Design review: a minibinder against inosine triphosphate pyrophosphatase

The starting design is a 92-residue minibinder that lays its strands and neighboring loops across a largely hydrophobic surface of inosine triphosphate pyrophosphatase from Pentapetalae, possibly a single domain of the protein.

Target sequence: MAAAGASASGLILSRPVTFVTGNAKKLEEVRYILGQSIPFNSLKLDLPELQGEPEDISKEKARLAAIQVNGPVLVEDTCLCFNALKGLPGPYIKWFLQKIGHEGLNNLLMAYEDKSAYALCAFSFALGPDAEPVTFLGKTPVEVAPVNSLLPLTGGLQV

Starting design: DDDDLVIRPKRKRITLDDGSVVFVVRLRFKNRDDDDAKFLFFIYLPNGNVVVAIFENRDPHRRVIRDDDGFIVDIERDPDDDGDFDVRVRRR

Backbone model:
């Protein structure tokens, strides 16, 4: 039996979970978290770019991924959120970096006194195509440094 | 408090009486507001099955999961400490 026969409180998989990512650095971080001897698939999927709140985007990504994989999936997104911008750029941080770079991100805050930011990591797990995804959120404060600083996107998954 | 990680893993290796090995990974998801932490377990059984369990808020303190090969996974949350779990595995 490939599908799980577990109760609502637990689930049994006869196949490894697929971590859906196109980011090699994220894949290495998840492998380190789960341990090197633990079975674990990875796959890059061409999922649509979604608009919404981070939790809603993450859930829908997991739902779509589970359909394409036809099995259990794990998805992860890291958002950079400026308090002065009410959580933006949020899930759209990759687009912002591509278009305006780190300097452009700092310039967005130039007119605001509040320079504070946080990283938001959204993980969603879906058992399969028919299961409602479960989302796990994690936040950590970050400092947005001007030029030459790496954004704190990698700090959310350190081991 | 400033942590390096949004996700805090704990890993445990359990050796059964027959010498086979179970790997337990528990992920704790950090939440700064007054919510209880969420926990996601992956428990890798020697037969290749993976038990997935989720604990959030004040879910029942104990869950018992059985697979078709006779493995029994018993996960118990300490009622006095939300972050303290006891994981026991046996085979019938």
């Amino acid at each position: 039996m490939a599908a799980a026969g577990a109760s609502a409180s637990g689930l049994i998989l006869s196949r490894p979970v697929t971590f859906v990512t196109g980011n090699a650095k994220k894949l290495e971080e998840v492998r380190y978290i789960l341990g090197q001897s633990i079975p674990f698939n990875s796959l890059k999927l061409d999922l649509p770019e979604l608009q919404g709140e981070p939790e809603d985007i993450s859930k829908e990504k997991a739902r779509l991924a589970a359909i394409q994989v036809n099995g259990p999936v794990l998805v992860e997104d890291t958002c950079l959120c400026f308090n002065a911008l009410k959580g933006l750029p949020g899930p759209y941080i990759k687009w912002f970096l591509q278009k305006i770079g780190h300097e452009g991100l700092n310039n967005l805050l130039m007119a605001y006194e509040d320079k504070s930011a946080y990283a938001l990591c959204a993980f969603s797990f879906a058992l399969g195509p028919d299961a409602e995804p479960v989302t796990f959120l994690g936040k950590t404060p970050v400092e947005v440094a001007p030029v030459n600083s790496l954004l704190p996107l990698t700090g959310g998954l350190q081991v | 408090d400033d942590d390096d990680l949004v996700i805090r893993p704990k890993r445990k290796r359990i050796t059964l009486d027959d010498g086979s090995v179970v790997f337990v990974v528990r992920l704790r998801f950090k939440n700064r507001d007054d919510d209880d932490a969420k926990f996601l377990f992956f428990i890798y059984l020697p037969n290749g099955n993976v038990v997935v369990a989720i604990f959030e808020n004040r879910d029942p303190h104990r869950r018992v999961i059985r697979d078709d090969d006779g493995f029994i996974v018993d996960i118990e949350r300490d009622p006095d400490d939300d972050g303290d779990f006891d994981v026991r595995v046996r085979r019938r």

Binder Pro9, Val25, Leu27 and Phe42 cover the target's helical Ile33 and Leu34, while binder Phe29, Leu40 and Ile54 gather around Phe136 on a target strand. Along one edge, binder Val50 and Val52 form backbone hydrogen bonds with Leu13 and Leu11 in a target loop. All structures and outcomes here are computed by structure prediction, not measured, and real binding may differ. Each variant is made by mutating the reference, the best binder so far, and is compared with it.

1. Leu5→Tyr leaves the score essentially unchanged. In the binder's N-terminal loop, leucine rests against target Leu157, whereas tyrosine finds no lasting partner. That contact seems to contribute little, and the starting design remains the reference.

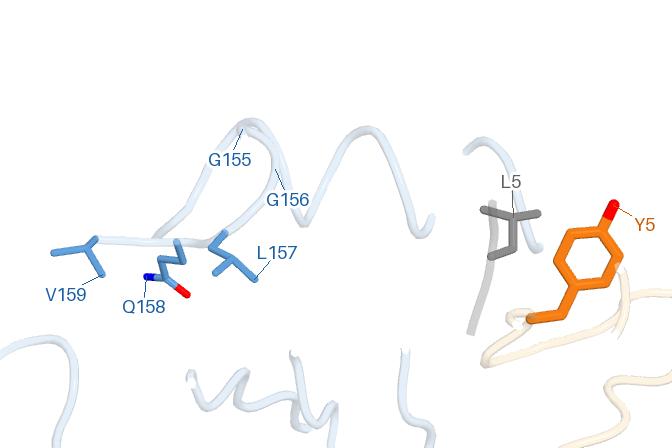
Leu5→Tyr is shown with the old side chain in gray, the new one in orange and target residues Gly155 to Val159 in blue. Dashes in these pictures mark polar contacts in a single prediction; the text counts only contacts that most of the models share.

2. Val25→Met + Phe29→Trp is predicted to destabilize the complex severely and is dropped. Both positions lie on binder strand 2, where Val25 meets target Leu34 and Phe29 meets target Phe123 and Phe136. The variant has no reliable placement on the target. Larger side chains may crowd an already fitted surface, but neither mutation is tested alone.

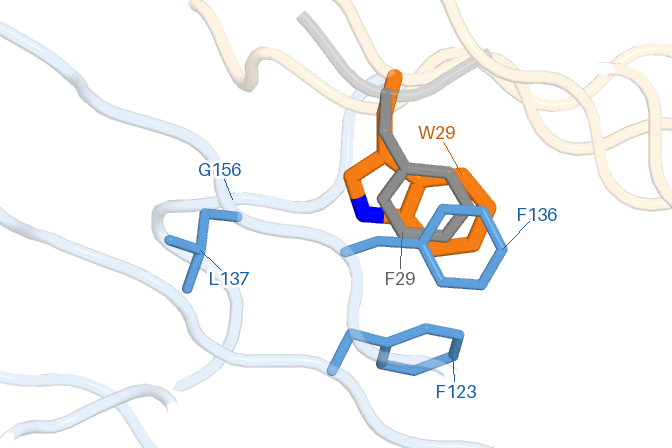
Phe29→Trp is shown with target Phe123, Phe136 and Leu137.

3. Phe29→Ile + Val52→Ile is far inferior by the score, so the reference stands. The first mutation takes an aromatic ring away from target Phe123 and Phe136, and the second enlarges a loop residue lying against target Leu13 and Phe125. How the variant docks is uncertain. Both replacements are hydrophobic, which suggests that shape matters at one or both sites.

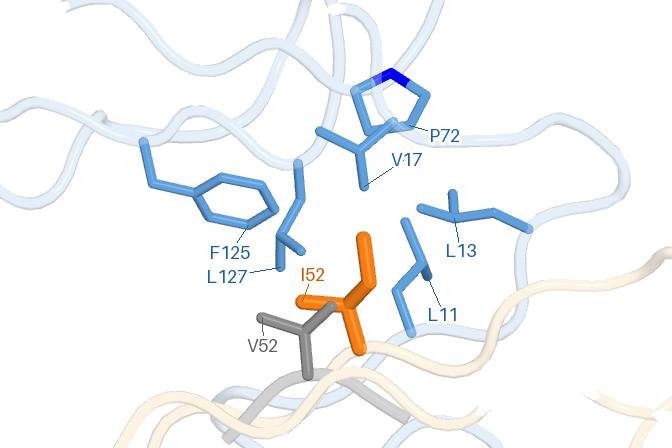
Val52→Ile appears with target Leu11, Leu13 and Phe125.

4. Arg11→Phe + Asn49→Ser is predicted to destabilize the complex and is not kept. On binder strand 1, Arg11 donates hydrogen bonds to the backbone of target Tyr32 and Ile33, which a phenyl ring cannot do. On strand 4, serine has less reach than the asparagine that touches target Ile12. Either loss could matter, but the modelled arrangement is too uncertain to tell.

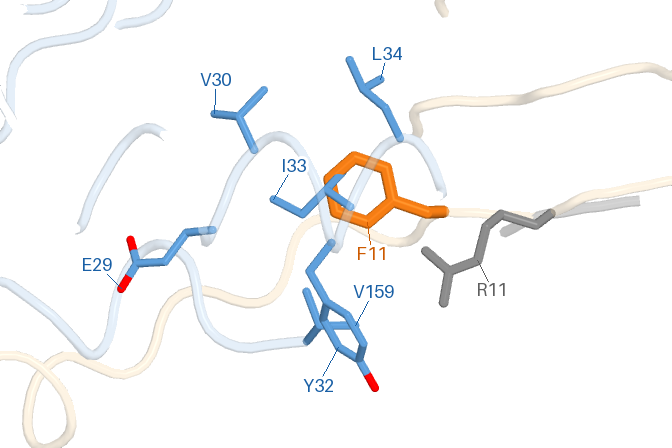
Arg11→Phe is overlaid on the reference pose, near target Tyr32, Ile33 and Leu34.

5. Asp2→Tyr makes no appreciable difference to the score. Neither side chain holds a contact from this position in the binder's N-terminal loop. Elsewhere, binder Val25 gains target Ile38, while binder Ile65 and Asp67 lose target Gly10 and Ile12, respectively. The reference keeps Asp2.

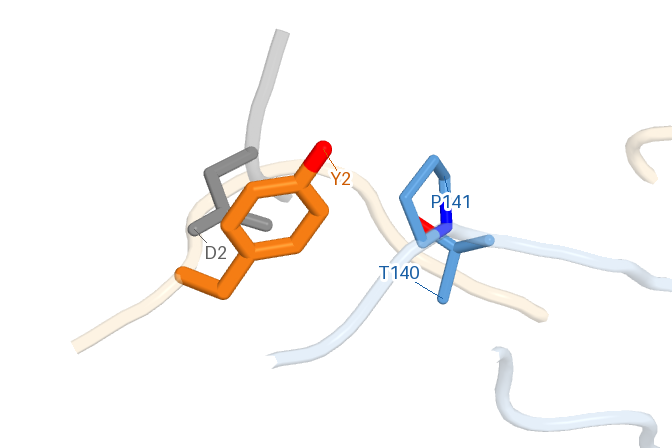
Asp2→Tyr is shown near target Thr140 and Pro141, with the earlier binder overlaid on the variant's pose.

6. Asn31→Tyr is predicted to stabilize the complex. Asparagine, in the loop after binder strand 2, has no persistent partner, but tyrosine reaches target Leu120, Leu137 and Lys139. A ring suits the leucines and the aliphatic part of lysine, so engaging these strands plausibly explains the gain. Binder Ile7, Phe23 and Val25 also add contacts, while binder Ile65 loses target Ile12. This variant becomes the reference.

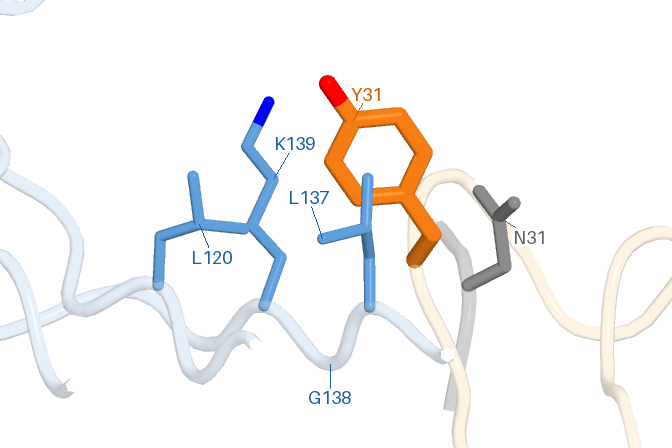
Asn31→Tyr is shown with target Leu120, Leu137, Gly138 and Lys139.

7. Tyr44→Leu + Val52→Phe scores about level with the reference and is not carried forward. On binder strand 3, Leu44 keeps target Pro39 but loses Ile38. Binder Phe52 preserves the backbone hydrogen bond and the contacts with target Leu13 and Phe125, and also leans on target Leu11. Gains and losses may offset each other.

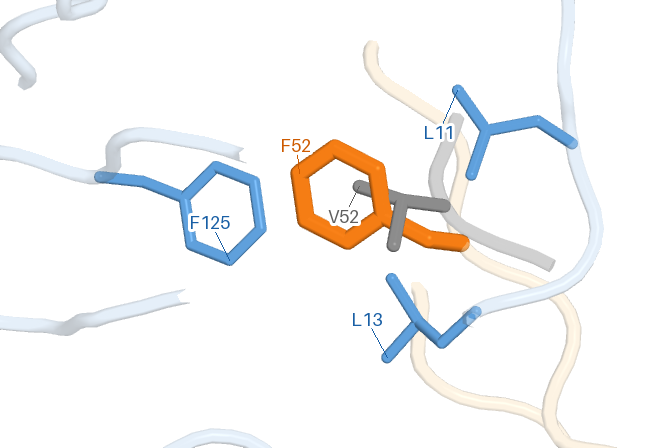
Val52→Phe appears with target Leu11, Leu13 and Phe125.

8. Val50→Phe + Ala53→Pro is superior by the score, and both mutations enter the reference. On binder strand 4, Phe50 retains valine's backbone hydrogen bond and packing with target Leu13 and extends to target Arg15, Pro16 and Pro39. Binder Ala53 only grazes target Ser9, and proline there has no lasting contact. The ring's bridging of target loops is an appealing explanation, but proline may also stiffen the binder's loop, and the effects are not separated.

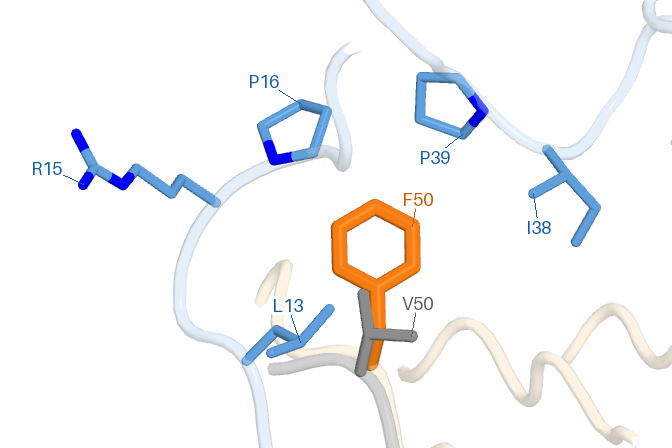
Val50→Phe is shown with target Leu13, Arg15, Pro16, Ile38 and Pro39.

9. Pro9→Ile + Lys30→Asn is predicted to destabilize the complex greatly and is discarded. On binder strand 1, Ile9 keeps target Ile33 and adds Leu153 and Leu157. On strand 2, Asn30 keeps the backbone hydrogen bond with target Lys139. However, the binder shifts: its Arg11 trades hydrogen bonds to the target's Tyr32 and Ile33 backbone for one to Ser37, and its Leu27 leaves target Ile33. The altered grip on the helix may outweigh the added packing.

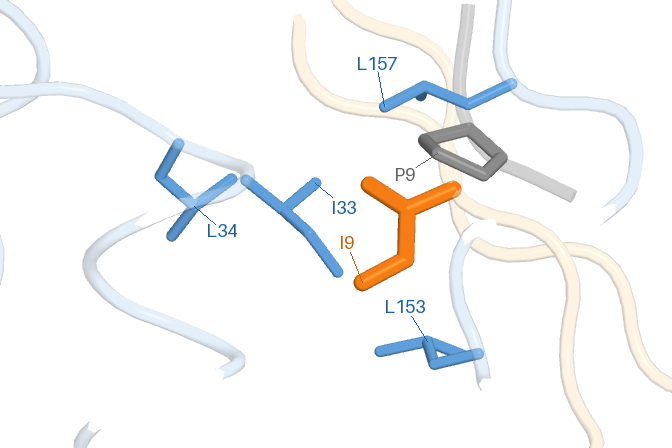
Pro9→Ile is drawn with target Ile33, Leu34, Leu153 and Leu157.

10. With Asp4→Ser + Tyr31→Trp, the design is markedly inferior by the score, and the reference holds. Binder Trp31 touches target Leu120, Leu137 and Lys139, much as tyrosine can, and Ser4 in the N-terminal loop gives up only a glancing contact with target Thr140. The binder moves, and its Pro9 loses target Ile33. The contacts at the mutated sites do not explain so large a decline.

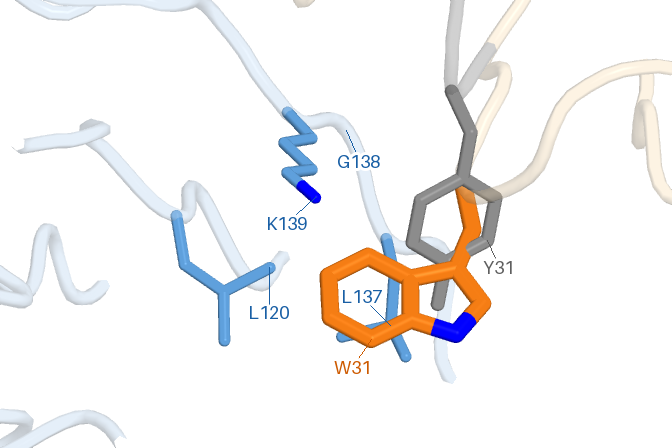
Tyr31→Trp is shown with target Leu120, Leu137, Gly138 and Lys139.

11. Tyr31→Phe + Ile65→Lys is predicted to destabilize the complex strongly and is set aside. The ring facing target Leu137 and Lys139 loses only its hydroxyl, while binder strand 5 acquires a charge where isoleucine meets target Ile12. The lysine is chemically the more drastic change, but without a dependable pose or separate variants the cause stays open.

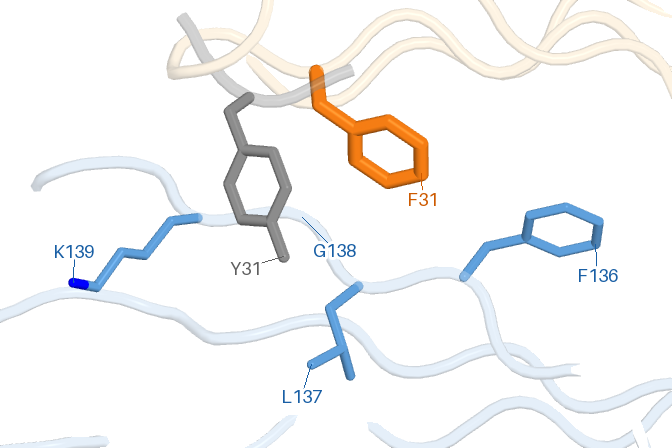
Tyr31→Phe appears beside target Phe136 to Lys139.

12. Tyr31→Arg + Leu40→Trp is much inferior by the score, and neither mutation is kept. Arginine brings a positive charge toward target Lys139, and tryptophan adds bulk on binder strand 3 where leucine fits against target Phe136. Repulsion and crowding are both possible, though the prediction settles on no trustworthy arrangement that could confirm either.

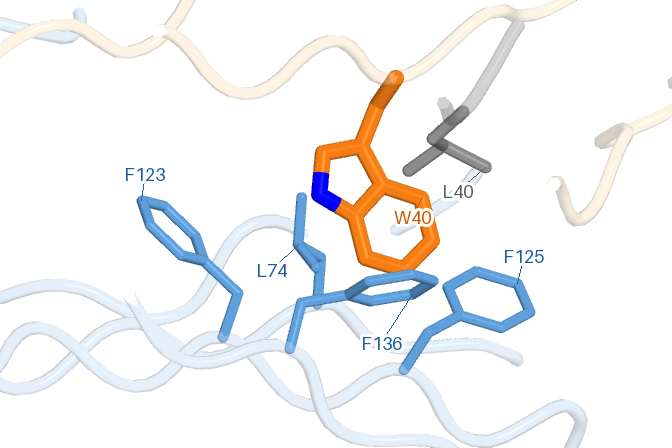
Leu40→Trp is shown with target Leu74, Phe123, Phe125 and Phe136.

13. Val6→Trp + Phe23→Asn is predicted to stabilize the complex and becomes the reference. In the binder's N-terminal loop, valine touches target Gly138, Thr140 and Thr154, whereas tryptophan lies over target Cys121, Leu137, Gly138 and Leu153. Glycine's lack of a side chain may leave room for the flat indole. On binder strand 2, Asn23 meets target Ser37 as phenylalanine does, offering a more polar partner. Binder Phe42 and Phe50 also gain target Ile38. The credit belongs to the pair.

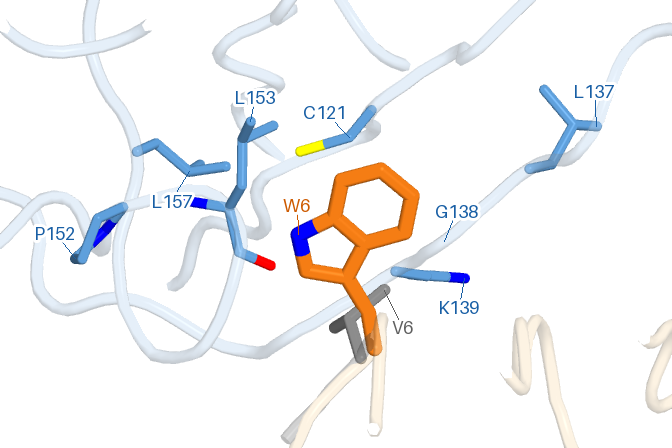
Val6→Trp is drawn with target Cys121, Leu137, Gly138 and Leu153.

14. Tyr31→His is roughly neutral by the score, so tyrosine stays. Histidine sits against target Gly138 in place of Leu120, Leu137 and Lys139, and binder Ile65 picks up target Leu11. The binder's loop apparently has more than one way to engage this target strand.

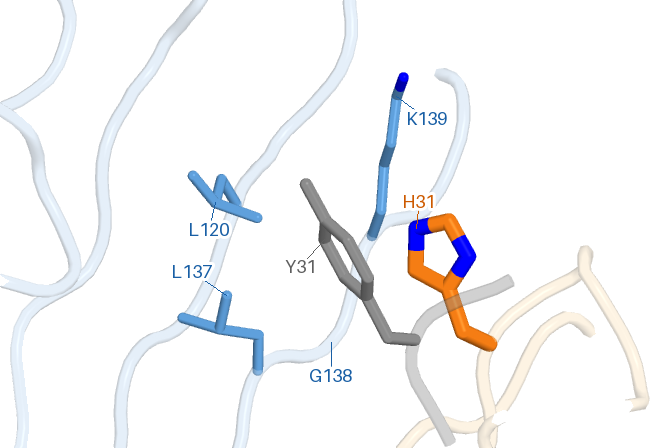
Tyr31→His is shown with target Leu120, Leu137, Gly138 and Lys139.

15. Asn23→Ser + Tyr31→Asn is predicted neither to stabilize nor to destabilize the complex appreciably, and the reference is unchanged. Binder Ser23 still meets target Ser37. The restored binder Asn31, idle in the starting design, now hydrogen-bonds to the backbone of target Leu137 and Lys139 and touches Gly138. Binder Trp6 gains target Phe136, while binder Lys38 loses its hydrogen bond to target Thr135. In this background, polar contacts may substitute for tyrosine's packing.

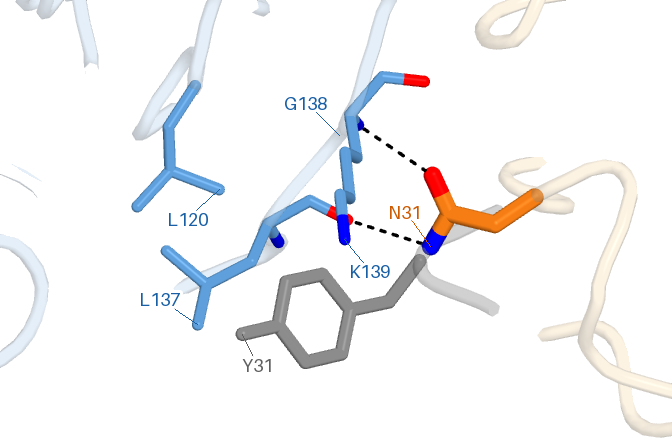
Tyr31→Asn appears with target Leu120, Leu137, Gly138 and Lys139.

The best design is variant 13, which carries Val6→Trp + Phe23→Asn + Asn31→Tyr + Val50→Phe + Ala53→Pro. It is far superior to the starting design by the score, and its interface is predicted with confidence.

Final design: DDDDLWIRPKRKRITLDDGSVVNVVRLRFKYRDDDDAKFLFFIYLPNGNFVVPIFENRDPHRRVIRDDDGFIVDIERDPDDDGDFDVRVRRR

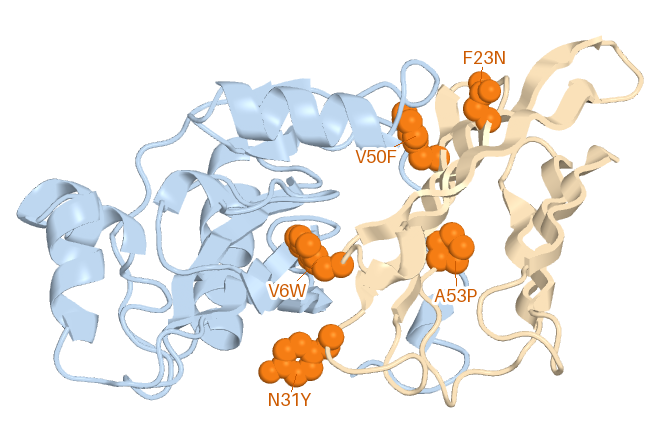
The whole final complex is shown with the target in pale blue, the binder in pale orange and the side chains that differ from the start as orange spheres.

The predictions favor a binder with a closely fitted hydrophobic center. Binder Ile7, Pro9, Val25, Leu27 and Phe42 cover target Ile33 and Leu34, and binder Phe29, Leu40 and Ile54 surround target Phe136. Hydrogen bonds to the target backbone flank this center, coming from the side chains of binder Arg11 and Lys38 and from the binder backbone at positions 50 and 52.

The predicted gains lie around the rim. They favor tryptophan at binder position 6 together with a small polar residue at 23, and phenylalanine at 50 together with proline at 53. At binder position 31 they favor a side chain that engages target Leu137 to Lys139: tyrosine helps on its own, and in the final background histidine does about as well, as does asparagine alongside Ser23.

The predictions disfavor variants that reshape the center at binder positions 9, 25, 29 or 40, replace Arg11 with a ring, put a charge at 65, or combine Trp31 with Ser4. Each of these warnings rests on paired mutations, so no single substitution is established as the cause. Extra local contacts are also a poor guide to predicted stability when the binder shifts against the target helix.